The target is the alpha subunit of a bacterial N,N-dimethylformamidase. The site is a mostly helical surface where hydrophobic side chains lie among charged ones, many of them acidic.

Target sequence: MTEASESCVRDPSNYRDRSADWYAFYDERRRKEIIDIIDEHPEIVEEHAANPFGYRKHPSPYLQRVHNYFRMQPTFGKYYIYSEREWDAYRIATIREFGELPELGDERFKTEEEAMHAVFLRRIEDVRAELA

Starting binder, a nanobody (VHH): QVQLVESGGGLVQAGGSLKVSCAASGRKLYFYNLAWFRQAPGKEREFVSGISFARRTEYADSVKGRFTISRDNTKNTVSLQMDSLKPEDTAVYYCAATDFSKRRSYGEDGMDYWGQGTQVTVSS

Structure prediction before any mutation:
């Protein structure tokens, strides 16, 4: 029973502990849903660019769903914005393993808003890479 | 839908520098992964450098440390700064793009849009 091929998938006796499959399937489905939202509604990327911190305006429903997904990920705190020379440039720092120094990216942004938007884009790219 | 036009090619002596640029029209480059390829006479077109919509960069081993890719989404351009040029860098350089919704791939068949190319010649 446990040695069944795909042709035996419909066999009820092959239905065993699937809790791990359920969790993996659920998380993978959530990732795909988020990527589909971004692909079908690319205007939310420009919405984020215009107001990366969300000041004084409620985000559109689709952008809010993407934010909520990112906020729930264990990797949400992976990126920090580092201010170089006190206010002249902003860089993205990537947190690594516990006890390791953060990796400091080479790109410099003129404003904190631009850096925050770049973090948003990196999170999108990370999620796409996970679906592969 | 997007049209890509390269510029900045020319003749330069070995050890010199040159910057090639690619201007886009029709669509904002903002939503594209971008790459430079090159083709020397009698050779297959090869990947040189790429920059994702998220500004992550990649370089072929043969150009690492000498070439720098950058993008300017305001000017709708992607550029390749080429320093310490060698005669073997002589090639036609092509700008290429694919939509950010596609999985990032810098294989030739993974690119949807191509420029016409610009000639870079490095004399010894």
């Amino acid at each position: 029973m446990t040695e069944a091929s795909e042709s035996c998938v419909r066999d009820p006796s092959n239905y065993r502990d699937r809790s791990a499959d359920w969790y993996a399937f659920y998380d993978e489905r959530r990732r795909k849903e988020i990527i589909d939202i971004i692909d079908e509604h690319p205007e939310i990327v420009e919405e984020h660019a215009a107001n990366p911190f969300g000041y004084r305006k409620h985000p559109s429903p689709y952008l809010q769903r993407v934010h909520n997904y990112f906020r729930m990920q264990p990797t949400f705190g992976k990126y920090y914005i580092y201010s170089e020379r006190e206010w002249d440039a902003y860089r993205i720092a990537t947190i690594r393993e516990f006890g390791e120094l953060p990796e400091l990216g080479d790109e410099r942004f003129k404003t904190e808003e631009e850096a925050m938007h770049a973090v948003f884009l990196r999170r999108i790219e990370d999620v796409r890479a996970e679906l592969a | 839908q997007v049209q890509l036009v390269e510029s900045g090619g020319g003749l330069v002596q070995a050890g010199g520098s040159l910057k090639v640029s690619c201007a886009a029209s029709g669509r904002k480059l903002y939503f594209y992964n971008l790459a430079w390829f090159r083709q020397a006479p009698g050779k297959e077109r090869e990947f040189v450098s790429g920059i994702s919509f998220a500004r992550r960069t990649e370089y072929a081993d043969s150009v690492k440390g000498r070439f720098t890719i950058s993008r300017d989404n305001t000017k709708n351009t992607v550029s390749l700064q080429m320093d310490s040029l060698k005669p073997e860098d002589t090639a036609v350089y092509y700008c290429a793009a694919t939509d950010f919704s596609k999985r990032r791939s810098y294989g030739e068949d993974g690119m949807d849009y191509w420029g016409q190319g610009t000639q870079v010649t490095v004399s010894s």

None of these binders has been made or tested, so all structures and binding effects are predictions. Numbering runs sequentially along each chain, without an antibody scheme. Each mutant carries replacements in the working design, the best binder so far, and is compared with it.

## Mutant 1: Ser52Tyr

Problem: Binder Ser52, in CDR2, hydrogen-bonds to target Glu125. True or false: Ser52Tyr would boost predicted affinity.

Solution: False; predicted affinity drops sharply, and Ser52 stays. No reliable binding pose emerges. Tyrosine is probably too large to put its hydroxyl where serine does.

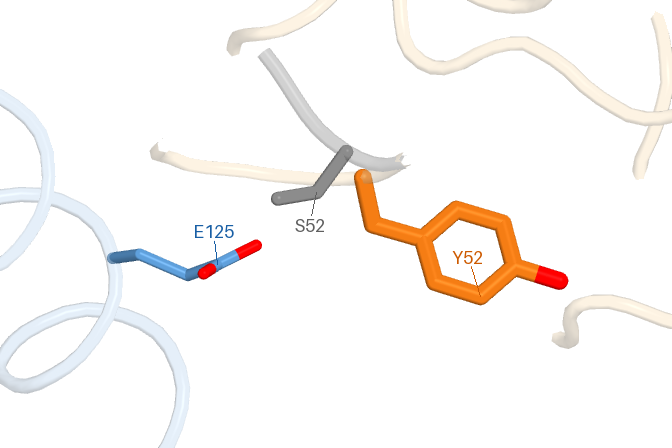
Ser52Tyr overlaid on the earlier pose, with the old side chain gray, the new one orange and target Glu125 blue. Here and below, any dashes link polar atoms that lie close in one sampled model; only those that persist from model to model count as bonds in the text.

## Mutant 2: Phe53Ile

Problem: Binder Phe53, in CDR2, rests against target Leu121, Ile124 and Glu125. Is predicted binding worse or better with Phe53Ile?

Solution: Far worse, so Phe53 stays. The mutant finds no convincing placement. Isoleucine is hydrophobic too, but likely cannot cover the surface that the ring does.

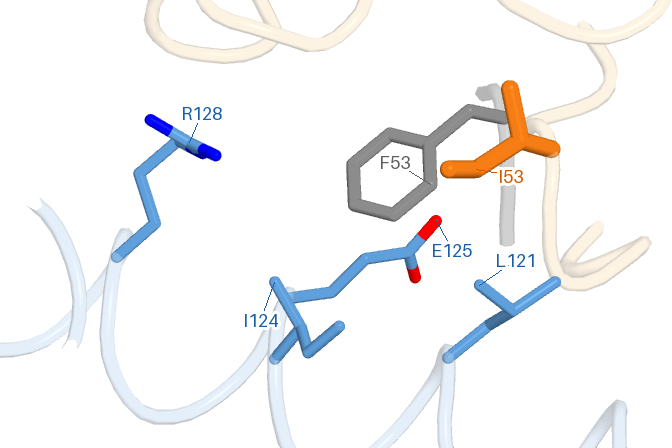
Phe53Ile beside target Leu121, Ile124, Glu125 and Arg128.

## Mutant 3: Phe53Leu

Problem: Leucine branches farther from the backbone than isoleucine. At the same contact with target Leu121, Ile124 and Glu125, how does Phe53Leu look for binding?

Solution: Poor; predicted binding deteriorates greatly, again without a dependable pose. Phe53 stays, and both results suggest that its broad, flat ring matters.

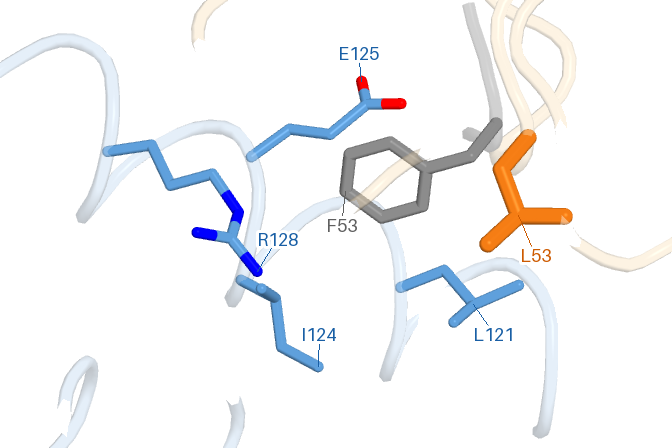
Phe53Leu beside target Leu121, Ile124, Glu125 and Arg128.

## Mutant 4: Phe31Leu

Problem: Binder Phe31, in CDR1, lies against target Val45 and Glu46. Say whether Phe31Leu hurts or helps predicted binding.

Solution: It helps, and Leu31 joins the working design. Leucine touches Val45 but no longer Glu46. The smaller side chain may fit more comfortably while preserving the hydrophobic contact.

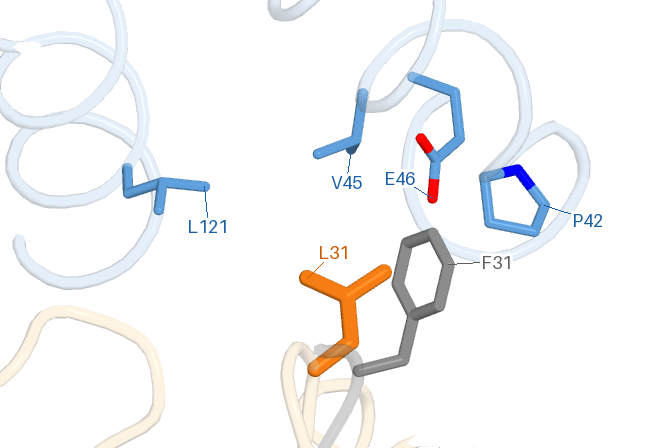
Phe31Leu with target Pro42, Val45, Glu46 and Leu121.

## Mutant 5: Phe100Arg

Problem: Binder Phe100, in CDR3, covers target Ile38, Pro42 and Val45, and its backbone hydrogen-bonds to Arg128. True or false: Phe100Arg would raise predicted affinity.

Solution: False; it falls steeply, and Phe100 stays. The pose becomes uncertain, plausibly because a charged group is costly to bury against this nonpolar patch.

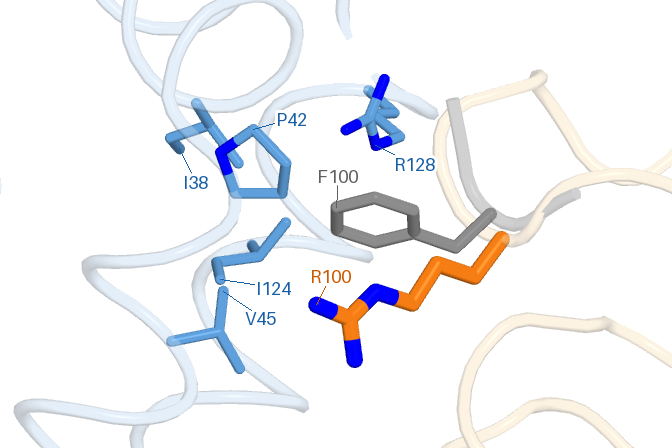
Phe100Arg overlaid on the earlier pose, near target Ile38, Pro42, Val45 and Arg128.

## Mutant 6: Phe100Leu

Problem: Leucine offers a nonpolar substitute for the ring covering target Ile38, Pro42 and Val45. Is modelled binding worse or better with Phe100Leu?

Solution: Worse, so Phe100 remains. Leu100 keeps the backbone bond to target Arg128 but loses the packing, probably for lack of reach.

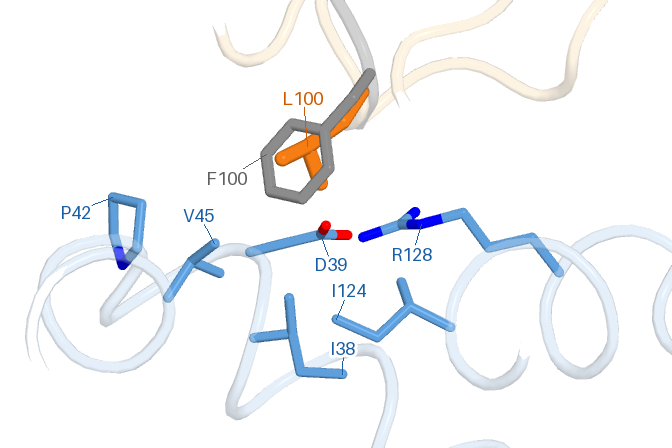
Phe100Leu near target Ile38, Pro42, Val45 and Arg128.

## Mutant 7: Ser101Gly

Problem: Binder Ser101, in CDR3, touches target Asp39 and hydrogen-bonds through its backbone to Arg128. How does Ser101Gly look for binding?

Solution: Poor; predicted binding weakens, and glycine is dropped. The backbone bond survives and binder Phe100 gains packing against Arg128, but the Asp39 contact disappears. That loss, or added loop flexibility, may explain the decline.

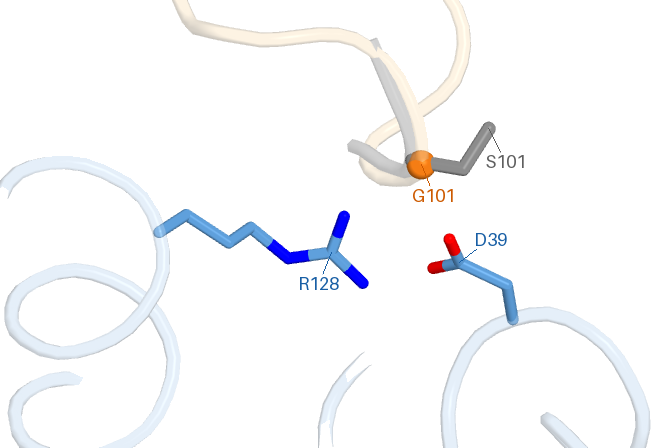
Ser101Gly with target Asp39 and Arg128.

## Mutant 8: Tyr30Phe and Ser52Ala

Problem: Binder Tyr30, in CDR1, leans on and hydrogen-bonds to target Glu46, while binder Ser52 bonds to Glu125. Say whether Tyr30Phe with Ser52Ala hurts or helps predicted binding.

Solution: The pair hurts greatly and is discarded. No trustworthy pose results. Both replacements remove a hydroxyl that donates to a carboxylate, a likely cost, but their effects cannot be separated.

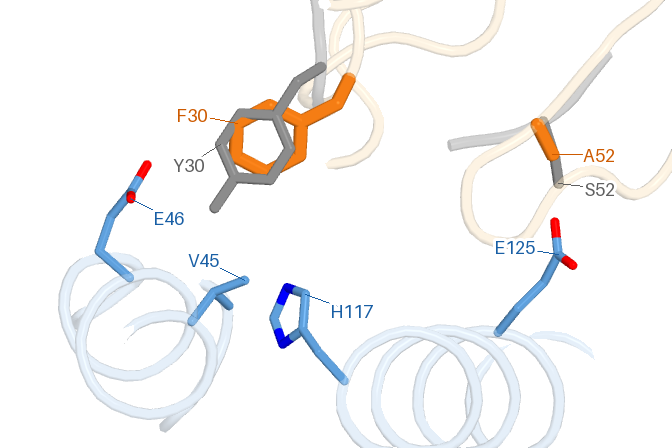
Tyr30Phe and Ser52Ala overlaid on the earlier pose, with target Val45, Glu46, His117 and Glu125.

## Mutant 9: Arg56Ala

Problem: Binder Arg56, in CDR2, forms salt bridges with target Glu125 and Asp126, hydrogen-bonds to Tyr79 and lies against the like-charged Arg122. True or false: Arg56Ala would boost predicted affinity.

Solution: False; it drops sharply, and Arg56 stays. Ala56 only grazes Glu125, the binder shifts, and its Phe100 and Ser101 lose their backbone bonds to target Arg128. Arginine's polar network appears to anchor the pose, outweighing any repulsion.

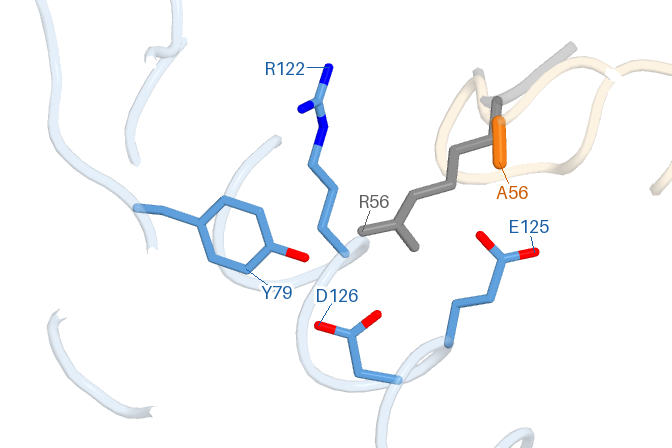
Arg56Ala with target Tyr79, Arg122, Glu125 and Asp126.

## Mutant 10: Leu31Ile

Problem: Binder Leu31 contacts target Val45. Is predicted binding worse or better with Leu31Ile?

Solution: Neither; it is about unchanged, and Leu31 stays. Ile31 merely brushes target Pro42. Binder Lys28 gains a salt bridge to Glu46, while binder Ser101 loses its backbone bond to Arg128, so gains and losses may cancel.

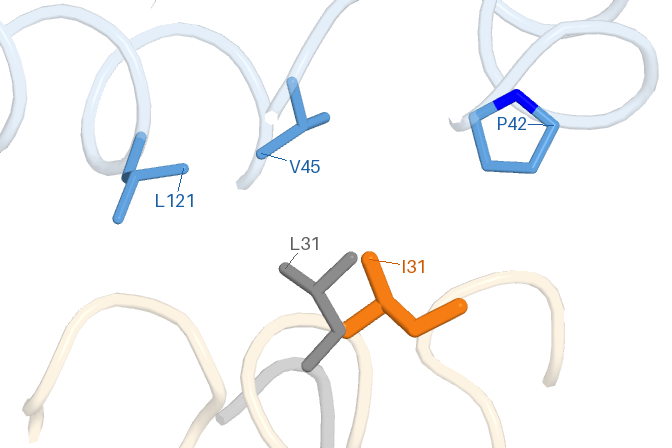
Leu31Ile with target Pro42, Val45 and Leu121.

## Mutant 11: Ala54Ser

Problem: Binder Ala54, in CDR2, nestles against target Leu121, Arg122 and Glu125. How does Ala54Ser look for binding?

Solution: Poor; computed binding deteriorates, so Ala54 stays. Serine retains those contacts and adds a hydrogen bond to Glu125. That bond may not repay the cost of stripping water from the hydroxyl.

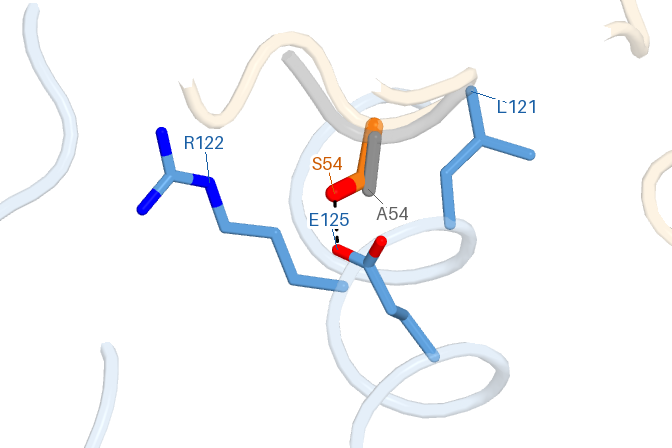
Ala54Ser with target Leu121, Arg122 and Glu125.

## Mutant 12: Arg55Gly

Problem: Binder Arg55, in CDR2, rests on target Glu107 and forms a salt bridge with it. Say whether Arg55Gly hurts or helps predicted binding.

Solution: It helps, and Gly55 enters the working design. Glycine hardly contacts target Glu107 and Arg122, but binder framework residue Arg71 takes over the salt bridge. Binder Tyr30 gains packing against Ala49, and binder Phe53 against Arg128. Glycine may let the loop settle more favorably.

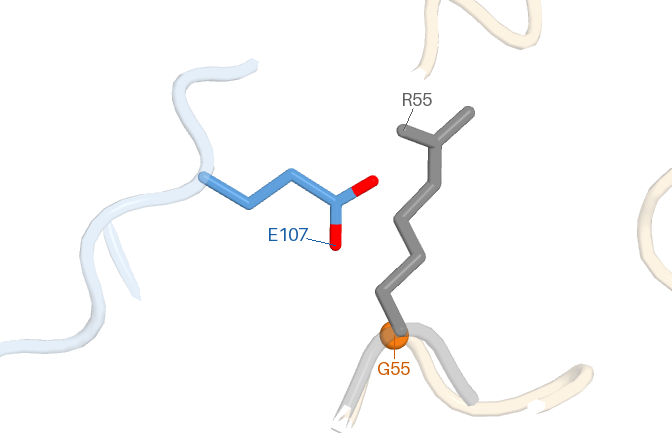
Arg55Gly beside target Glu107.

## Mutant 13: Phe100Tyr and Arg104Ser

Problem: In the binder's CDR3, Phe100 covers target Ile38, Pro42 and Val45, and Arg104 forms a salt bridge with target Glu125. True or false: Phe100Tyr with Arg104Ser would raise predicted affinity.

Solution: False; it goes down, and neither is kept. Tyr100 preserves the old contacts and adds a hydrogen bond to the Ile38 backbone, while Ser104 makes no lasting contact. The lost salt bridge is a plausible cause, though neither replacement is tried alone.

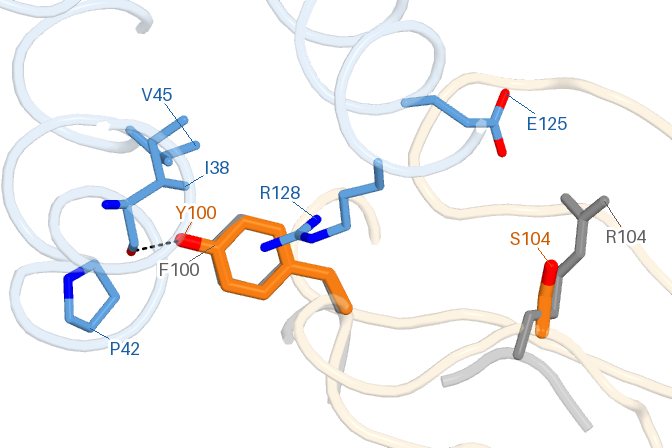
Phe100Tyr and Arg104Ser with target Ile38, Pro42, Val45, Glu125 and Arg128.

## Mutant 14: Thr98Gln and Glu108Pro

Problem: Binder Thr98 and Glu108, in CDR3, have no consistent target partners. Is predicted binding worse or better with Thr98Gln and Glu108Pro?

Solution: Neither; it stays about level, and the working design is unchanged. The new residues also make no persistent contact, which probably explains the indifference.

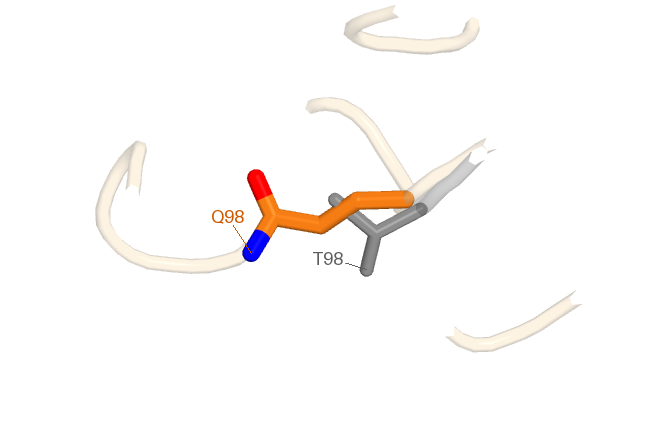
Thr98Gln, with no target residue near enough to draw.

## Mutant 15: Arg56Ser and Ser101Pro

Problem: Binder Arg56 engages target Tyr79, Glu125 and Asp126, while binder Ser101 touches Asp39. How does Arg56Ser with Ser101Pro look for binding?

Solution: Poor; predicted binding deteriorates greatly, and both are dropped. No reliable pose is found. Given Arg56Ala, losing arginine could be enough, leaving proline's effect unknown.

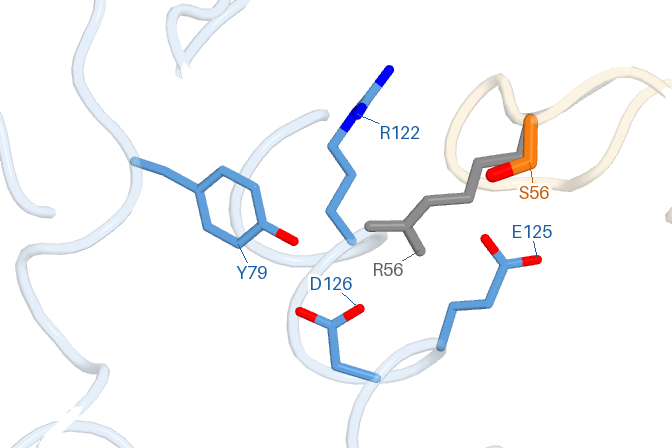
Arg56Ser overlaid on the earlier pose, with target Tyr79, Arg122, Glu125 and Asp126.

## Mutant 16: Lys28Pro and Ser101Arg

Problem: Binder Lys28, in CDR1, has no stable target contact in the working design, and binder Ser101 touches Asp39. Say whether Lys28Pro with Ser101Arg hurts or helps predicted binding.

Solution: The pair helps, and both are kept. Arg101 lies against target Asp39 and Pro42, hydrogen-bonds to the Asp39 backbone and bonds through its own backbone to Arg128. Pro28 skims target Glu46, and binder Phe53 loses its Arg128 contact. Arginine's reach may explain the gain, but proline could also contribute by stiffening CDR1.

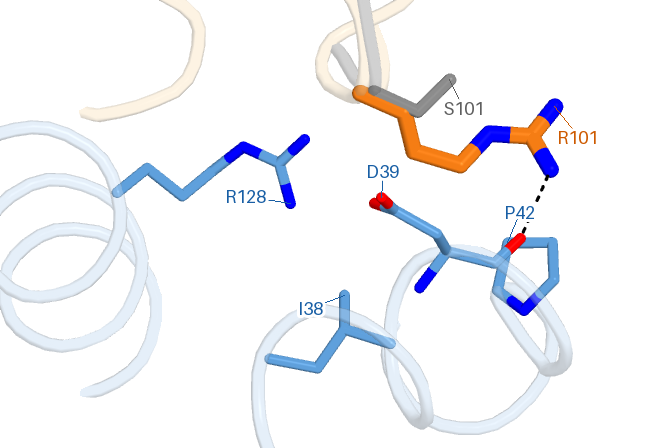
Ser101Arg with target Ile38, Asp39, Pro42 and Arg128.

## The resulting design

The best design overall carries Lys28Pro, Phe31Leu, Arg55Gly and Ser101Arg. It has a confidently modelled interface and is predicted to bind far better than the starting binder.

Final sequence: QVQLVESGGGLVQAGGSLKVSCAASGRPLYLYNLAWFRQAPGKEREFVSGISFAGRTEYADSVKGRFTISRDNTKNTVSLQMDSLKPEDTAVYYCAATDFRKRRSYGEDGMDYWGQGTQVTVSS

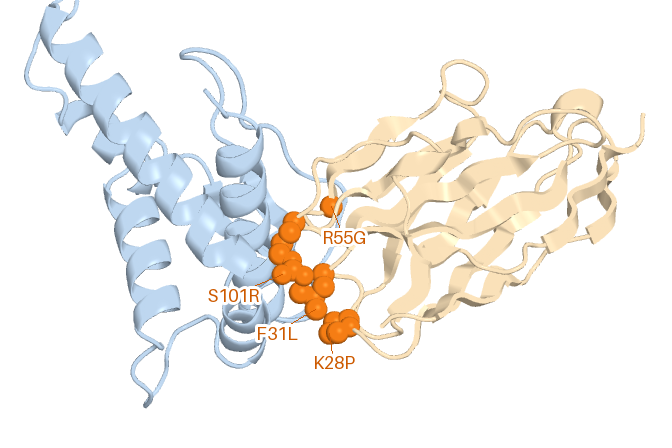
The final complex, with the target pale blue, the binder pale orange and side chains that differ from the start as orange spheres.

## What this target wants

The predictions favor aromatic rings on the hydrophobic patches: binder Phe53 against target Leu121 and Ile124, and binder Phe100 against target Ile38, Pro42 and Val45. In CDR1, Tyr30 packs broadly, and position 31 favors leucine over phenylalanine, with isoleucine about as good as leucine.

Around target Glu125 and Asp126, they favor hydrogen-bond donors and positive charge, notably binder Arg56, alongside Ser52 and Arg104. Small residues suit binder positions 54 and 55: alanine at the first and glycine at the second, with binder Arg71 pairing with target Glu107. Binder Arg101, reaching target Asp39, is favored in combination with Pro28.

In the binder, the predictions discourage bulk at 52, aliphatic substitutes for either phenylalanine ring, arginine at 100, serine at 54, glycine at 101, shortening Arg56, and removing the hydroxyls at 30 and 52 together. An added hydrogen bond alone does not guarantee better predicted binding.